A nanobody against a phage repressor protein

The binder covered a largely hydrophobic surface of the phage repressor protein, made of helical side chains, neighbouring loops and both ends of the chain, with polar groups around it. The binder was a nanobody, and it reached this surface with its CDR2 and CDR3 loops. Every structure and outcome described here came from computational prediction, and none was measured in an experiment.

Target sequence: MVVNTQKLKGKIVEKNTTQENVAKLCGMDRTTFYRKMKKGGDDFTIGEIHSMVSGIPLTKDEAMEIFF

Starting nanobody: QVQLQESGGGLVQAGGSLRLSCAASGRTSSIQATGWFRQAPGKEREFVATILLELGLTYYTDSVKGRFTISRDNAKNTVYLQMNSLKPDDTAVYYCAATTSDGFRPEIEEYYDYWGQGTQVTVSS

Structure prediction before any mutation:
């Protein structure tokens, strides 16, 4: 599984939010979120993906392009 | 405790279609994702597709993209694999598998806690 972290960053900006706010949605601090993004996002959990889809928000199609 | 039962396998000519079903029973509300793996004779079992049940997000191995569709019917606790444009190379025993963990490594057999018995799919040329 390869996460499109550039598209995720783009959507975060498009939805007028920040990586820090997205980290809070996922229940993690900014440093942990940044580390996961630098590693290519392949260690995000199902719960974290769910939180990003509902909280940013992402459409189902956007989530499929980013995480799958 | 979750039990999985596959059905819908059989013999089909190349270019044909089959629909596999994976019926779950037991504590099905704990299932986070359900996927399909397959094992051809003399080969290692390989990942085919998975679905995240709550969100309906789907992921496929490259060789089946555009031909296979995984879907769910939550009312029946059943996950389907629609297999179109079948090729002889798709001949295998197909297994459904489910995970109750929050970890997400859909291609890795060890992340699935429960497995079905398998259903044979044979694609003749």

Numbering runs sequentially along each chain, without an antibody numbering scheme, and all changes were made in the binder. At the start, CDR2 laid Leu52, Leu55, Leu57 and Tyr59 against the target, and its Glu54 hydrogen-bonded to target His50. In CDR3, Asp102 hydrogen-bonded to target Thr45 and the backbone of Ile46 and Gly47, while Phe104 lay against target Met1, Ile46, Ile49 and Phe68. This design was the first running best.

Trial 1 made p.Leu57Ala, and versus the running best the variant was probably the weaker binder. Leu57 in CDR2 had rested against target Lys60, Ala63, Met64 and Phe68, whereas the alanine variant could not be placed reliably. A methyl group was presumably too short to cover this patch. The change was dropped.

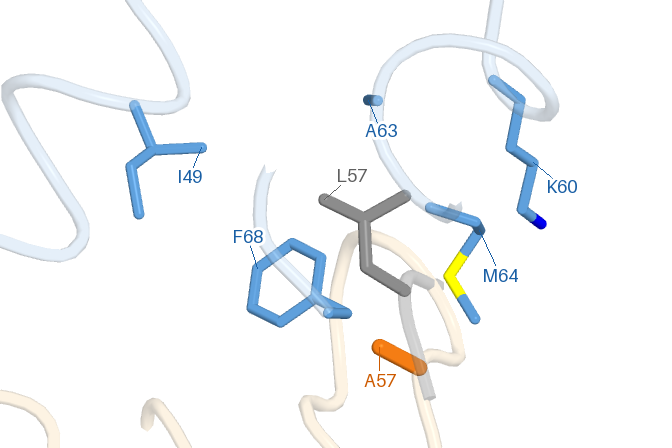
The p.Leu57Ala change, with the old side chain in gray, the new one in orange, and target Ile49, Lys60, Ala63, Met64 and Phe68 in blue. Dashes in these pictures mark polar contacts in a single prediction; the text follows the consensus of the predictions, so the two can differ.

Trial 2 combined p.Leu52Arg and p.Gly103Ser, and their predicted effect on binding was negative. Leu52 in CDR2 had touched target Ile46 and Phe68, while Gly103 in CDR3 only grazed Ile46. No dependable binding geometry emerged. A charge against those nonpolar side chains could have been costly, but the changes were not tested separately. Neither was kept.

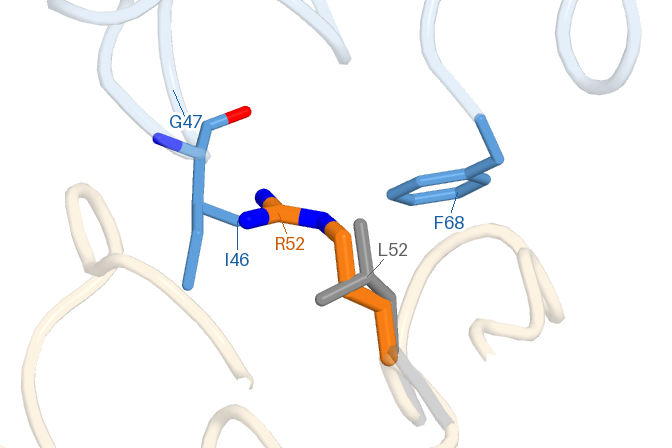
The p.Leu52Arg change, overlaid on the earlier design's pose, with target Ile46, Gly47 and Phe68.

Trial 3 introduced p.Thr58Tyr and p.Phe104Leu, and this variant, set against the running best, was predicted to be a much stronger binder. In CDR2, Thr58 had scarcely reached target Met64 and Phe68, but the larger tyrosine settled against Met64. Leu104 retained the phenylalanine's contacts with target Met1, Ile46 and Phe68, though not Ile49. Binder Leu55 now reached Ile49, binder Pro106 met Met1, and binder Glu54 stopped leaning on His50. The hydrophobic surfaces may have fitted together better, although neither change could be credited alone. Both were carried forward in the new running best.

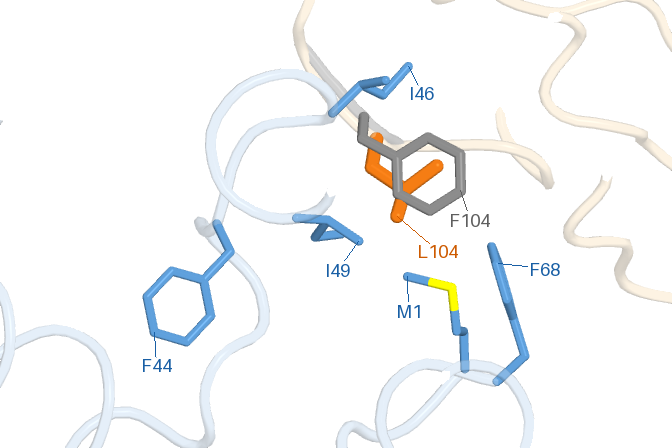
The p.Phe104Leu change beside target Met1, Phe44, Ile46, Ile49 and Phe68.

Trial 4 made p.Arg105Tyr, after which the modelled complex showed severely impaired binding. Arg105 in CDR3 had held no lasting contact with the target, yet the tyrosine variant had no reliable placement. The contacts did not explain this, and the arginine stayed.

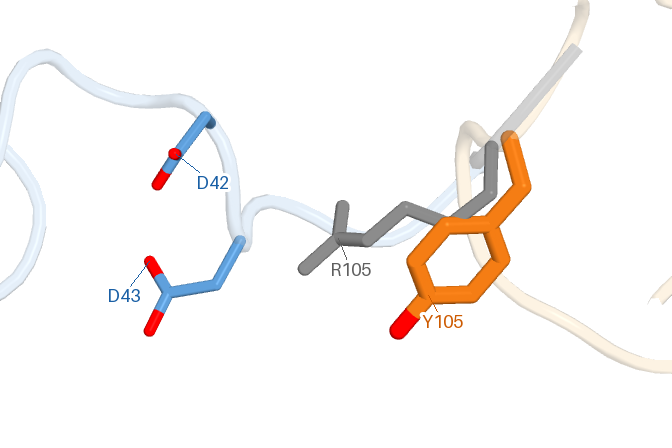
The p.Arg105Tyr change, overlaid on the earlier design's pose, with target Asp42 and Asp43.

Trial 5 paired p.Asp102Glu with p.Arg105Tyr, and predicted affinity was far lower than for the running best. Asp102 had hydrogen-bonded to target Thr45, Ile46 and Gly47, Arg105 had lacked a steady partner, and the variant's position was now uncertain. Glutamate keeps the charge but carries it farther out, which could disturb those bonds. However, p.Arg105Tyr had already done comparable harm alone, so little could be concluded about glutamate. Both were discarded.

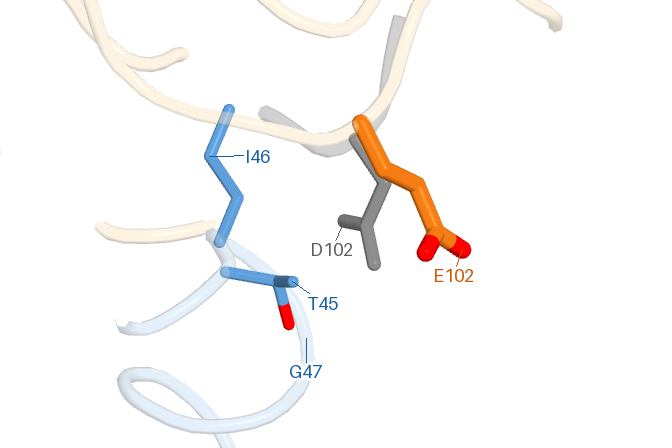
The p.Asp102Glu change, overlaid on the earlier design's pose, with target Thr45, Ile46 and Gly47.

Trial 6 made p.Asp102Lys alone, and the resulting complex was likely much looser than with the running best. Lys102 still bonded through its backbone to target Thr45, Ile46 and Gly47, and lay against Gly47, but the aspartate's side-chain hydrogen bonds were gone. Binder Leu104 lost target Met1 and Ile46, and binder Leu55 lost Ile49, although Glu54 regained His50.

Target Ile46 and Gly47 begin a helix, where exposed backbone NH groups welcome a negatively charged acceptor. Aspartate can fill that role and lysine cannot, which probably accounted for the loss. Asp102 was retained.

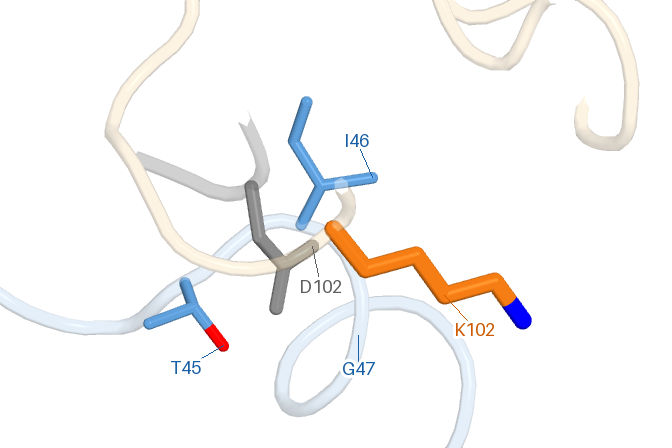
The p.Asp102Lys change beside target Thr45, Ile46 and Gly47.

Trial 7 combined p.Leu55Pro, p.Asp102Pro and p.Glu107Gln, and versus the running best the variant was probably by far the weaker binder. Leu55 had covered target Ile49, His50 and Val53, Asp102 had held the helix start, and Glu107 in CDR3 had only brushed Met1. No trustworthy arrangement was found. Proline restricts the backbone and lacks both a backbone NH and a carboxylate, so either proline could have been responsible. The whole set was dropped.

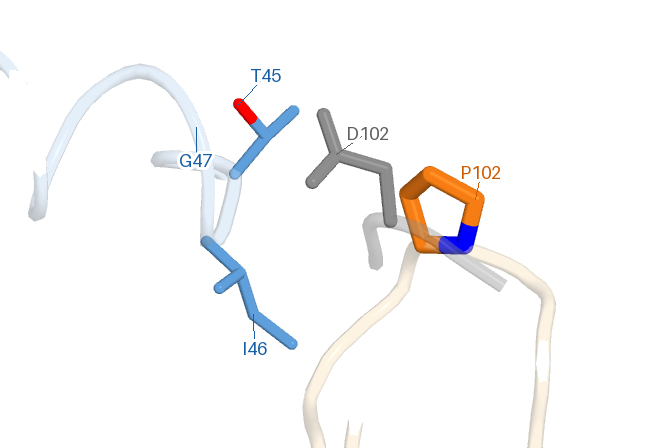
The p.Asp102Pro change, overlaid on the earlier design's pose, with target Thr45, Ile46 and Gly47.

Trial 8 brought together p.Tyr58Thr, p.Asp102Lys and p.Leu104Phe, and the computed effect on binding was strongly negative. It removed the tyrosine from target Met64, the aspartate from the helix start, and the leucine from Met1, Ile46 and Phe68, leaving no well-defined complex. Since this undid trial 3 and repeated trial 6, the result agreed with both. Nothing was kept.

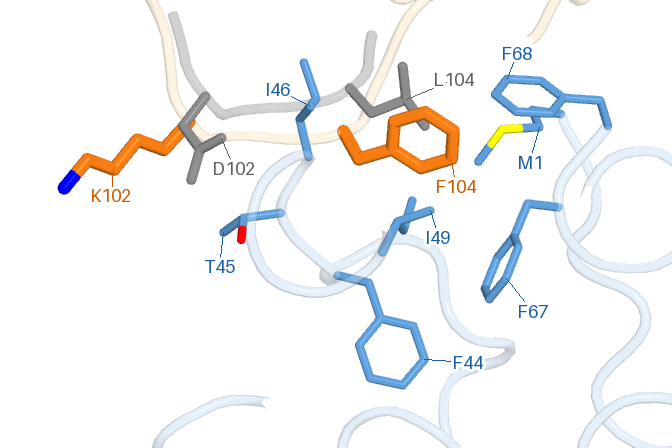
The p.Leu104Phe and p.Asp102Lys changes, with target Met1, Phe44, Thr45, Ile46, Ile49, Phe67 and Phe68.

Trial 9 introduced p.Leu53Trp, p.Leu55Met and p.Thr99Lys, and this variant, set against the running best, was predicted to be a stronger binder. In CDR2, neither residue at position 53 touched the target consistently, and Met55 covered target Ile49, His50 and Val53 as leucine had. In CDR3, Lys99 just grazed target Ile46, where threonine had made no lasting contact.

The clearer differences lay elsewhere. Binder Leu104 traded target Ile46 for Ile49, and binder Arg105 formed a salt bridge with target Asp42. That charge pair may have supplied the gain, but which change brought it about was unresolved. All three entered the new running best.

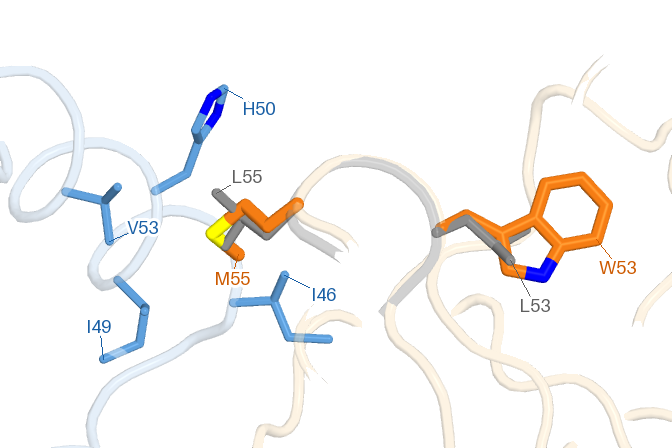
The p.Leu55Met and p.Leu53Trp changes, with target Ile46, Ile49, His50 and Val53.

Trial 10 made p.Leu57Ile and p.Arg105Tyr, after which the modelled complex showed greatly impaired binding. Leu57 had sat against target Ala63, Met64 and Phe68, and Arg105 against Met1 and Asp42. The variant could not be positioned with any certainty. Tyrosine cannot form the salt bridge and had fared poorly even before it appeared, so the effect of isoleucine's different branching remained unknown. Both were set aside.

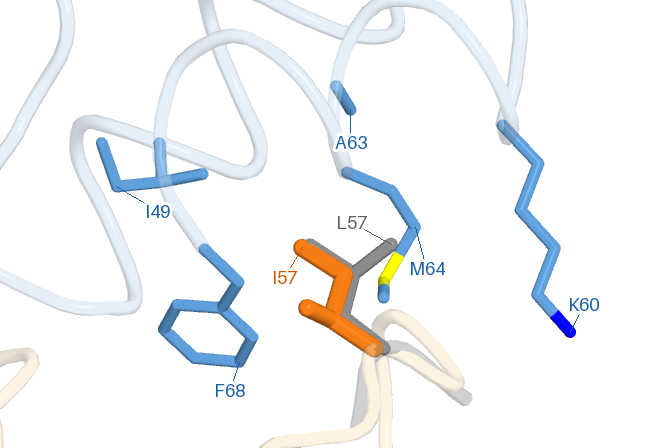
The p.Leu57Ile change, overlaid on the earlier design's pose, with target Ile49, Lys60, Ala63, Met64 and Phe68.

Trial 11 combined p.Glu54His, p.Lys99Tyr and p.Asp102Leu, and predicted affinity was much lower than for the running best. Glu54 had leaned on target His50, Lys99 had skimmed Ile46, and Asp102 had bonded to the helix start. No clear binding mode remained. Leucine resembles aspartate in shape but its side chain cannot accept hydrogen bonds, making it a plausible, though not isolated, cause. None was carried forward.

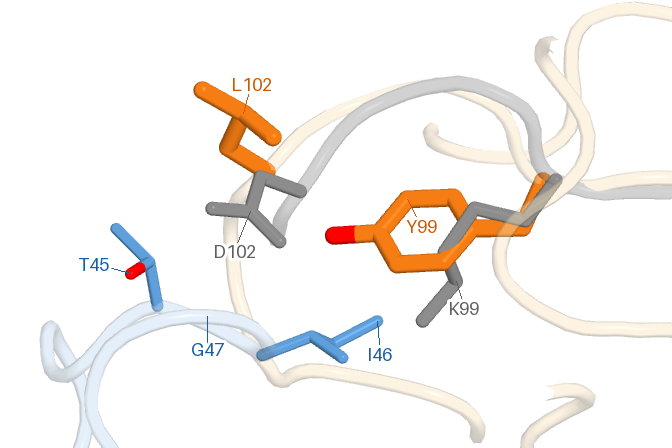
The p.Asp102Leu and p.Lys99Tyr changes, with target Thr45, Ile46 and Gly47.

Trial 12 made p.Arg105Gly, and the resulting complex was likely far looser than with the running best. Glycine removed the side chain that had lain against target Met1 and paired with Asp42, and the binder's placement became unreliable. Those losses probably mattered, but because trial 4 had suffered without a salt bridge to lose, arginine may also have supported the shape of CDR3. It was kept.

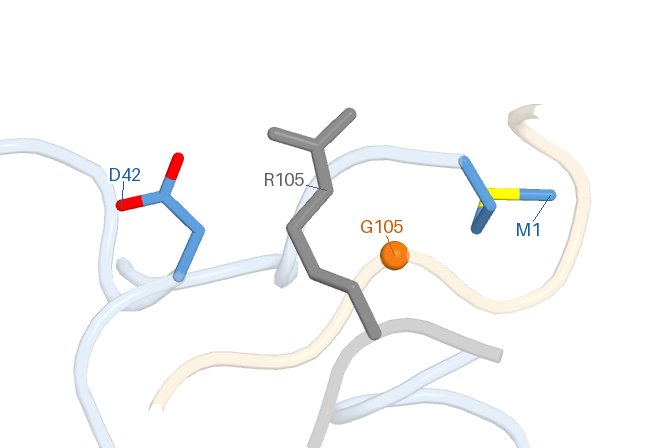
The p.Arg105Gly change beside target Met1 and Asp42.

Trial 13 paired p.Leu52Trp with p.Pro106Asp, and versus the running best the variant was probably much the weaker binder. Leu52 had fitted against target Ile46 and Phe68, and Pro106 against Met1, but the variant yielded no convincing complex. Tryptophan may have been too bulky, or aspartate may have relaxed CDR3 while putting a charge beside methionine. Neither change was retained.

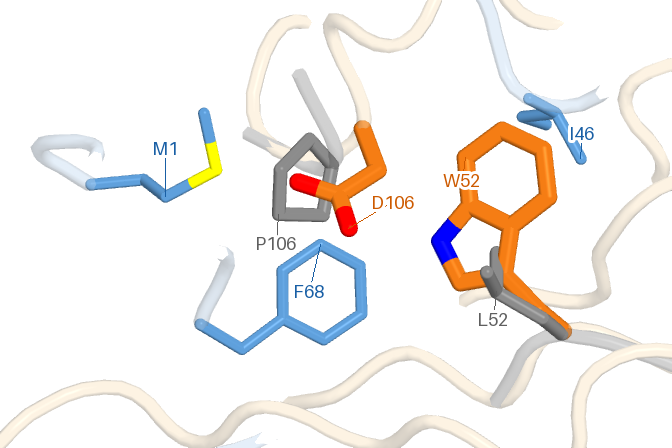
The p.Leu52Trp and p.Pro106Asp changes, overlaid on the earlier design's pose, with target Met1, Ile46 and Phe68.

Trial 14 made p.Gly103Arg, and its predicted effect on binding was positive. Like the glycine, Arg103 made only glancing contact with target Ile46, so the contacts did not explain the gain. A less flexible CDR3, or distant attraction to acidic target residues, might have contributed. This variant became the running best.

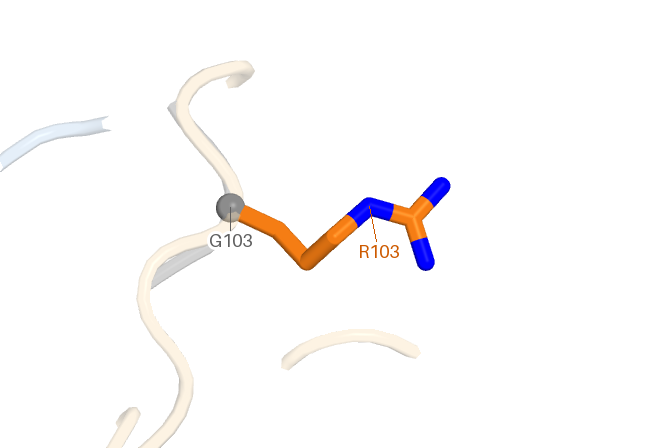
The p.Gly103Arg change, with no target residue near enough to be drawn.

Trial 15 made p.Leu57Met, and this variant, set against the running best, was predicted to be a roughly equivalent binder. Methionine touched target Ala63, Met64 and Phe68 just as leucine had. Taken with the alanine result, this suggested that the patch needed sufficient hydrophobic bulk but allowed some variation in shape. Leu57 stayed.

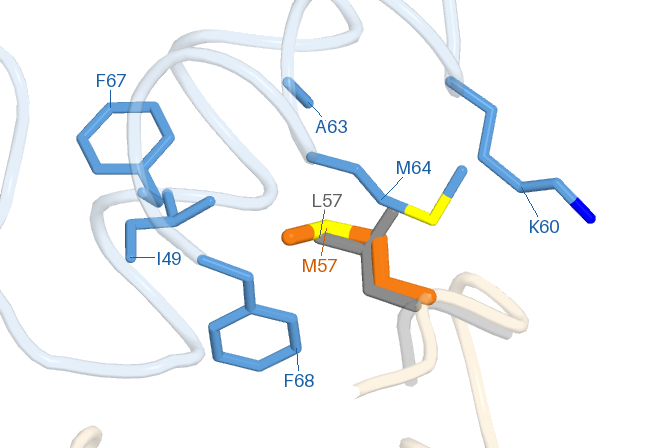
The p.Leu57Met change beside target Ile49, Lys60, Ala63, Met64, Phe67 and Phe68.

Trial 16 made p.Leu104Tyr, after which the modelled complex showed sharply impaired binding. Leu104 had nestled against target Met1, Ile49 and Phe68. Tyrosine kept Ile49 and Phe68, reached Val3 and Phe67, and hydrogen-bonded to the Phe67 backbone, but both it and binder Arg105 lost Met1. The longer, polar-tipped side chain may have disturbed the fit around the target's N-terminus, at a cost its new contacts did not repay. Leucine was kept.

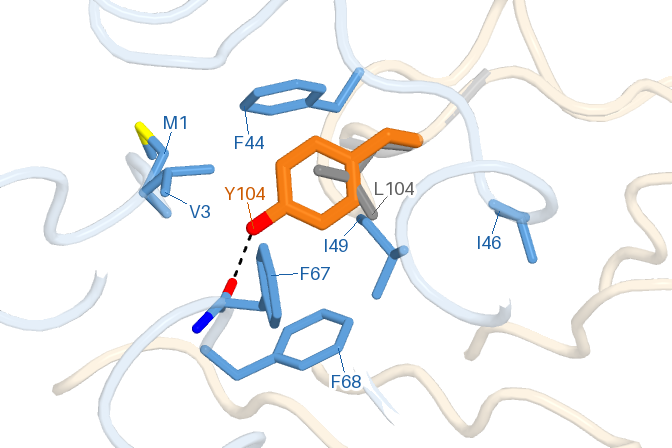
The p.Leu104Tyr change beside target Met1, Val3, Phe44, Ile46, Ile49, Phe67 and Phe68.

Trial 17 combined p.Gly56Ser, p.Asp102Leu and p.Arg105Glu, and predicted affinity was far lower than for the running best. The backbone of Gly56 in CDR2 had hydrogen-bonded to target Lys60, Asp102 had held the helix start, and Arg105 had paired with Asp42. The variant had no dependable position on the target. Losing the carboxylate at 102 and placing a like charge near Asp42 were both plausible causes, while serine's share was unknown. All were dropped.

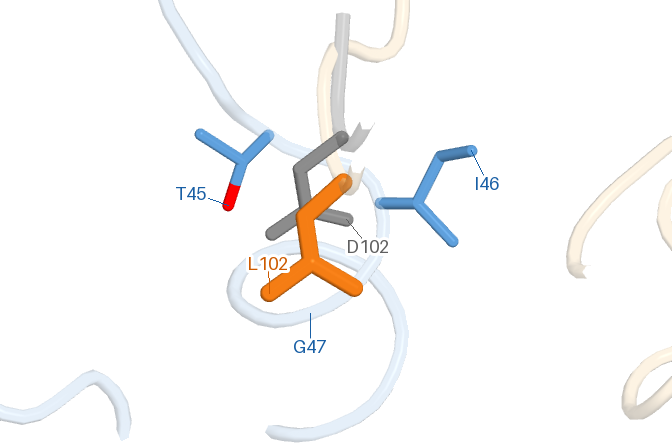
The p.Asp102Leu change beside target Thr45, Ile46 and Gly47.

The best design overall was the one from trial 14, carrying p.Leu53Trp, p.Leu55Met, p.Thr58Tyr, p.Thr99Lys, p.Gly103Arg and p.Phe104Leu. Its interface was modelled with confidence, and it was predicted to bind far better than the starting nanobody.

Final nanobody: QVQLQESGGGLVQAGGSLRLSCAASGRTSSIQATGWFRQAPGKEREFVATILWEMGLYYYTDSVKGRFTISRDNAKNTVYLQMNSLKPDDTAVYYCAAKTSDRLRPEIEEYYDYWGQGTQVTVSS

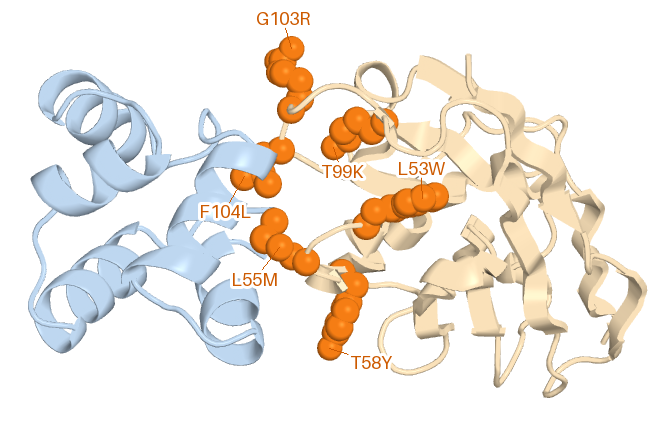
The whole final complex, with the target in pale blue, the binder in pale orange, and side chains that differ from the start as orange spheres.

The predictions favored a binder that covered the target's hydrophobic surface with moderately sized nonpolar side chains. These were Leu52 against target Ile46 and Phe68, Met55 against Ile49, His50 and Val53, leucine or methionine at 57 against Ala63, Met64 and Phe68, and Leu104 against Met1, Ile49 and Phe68. Binder Tyr58, Tyr59 and Pro106 extended the cover over target Met64 and Met1, though their individual contributions were not tested.

Among polar groups, the predictions favored a short acidic side chain at binder position 102, facing target Thr45 and the helix start, and arginine at 105, near target Asp42. Arginine also did better than glycine at 103, for unclear reasons. The clearest things to avoid were alanine at 57, lysine at 102, tyrosine at 104, and tyrosine or glycine at 105. Charged or bulky residues at 52 and prolines at 55 or 102 also looked unfavorable, but were seen only alongside other changes.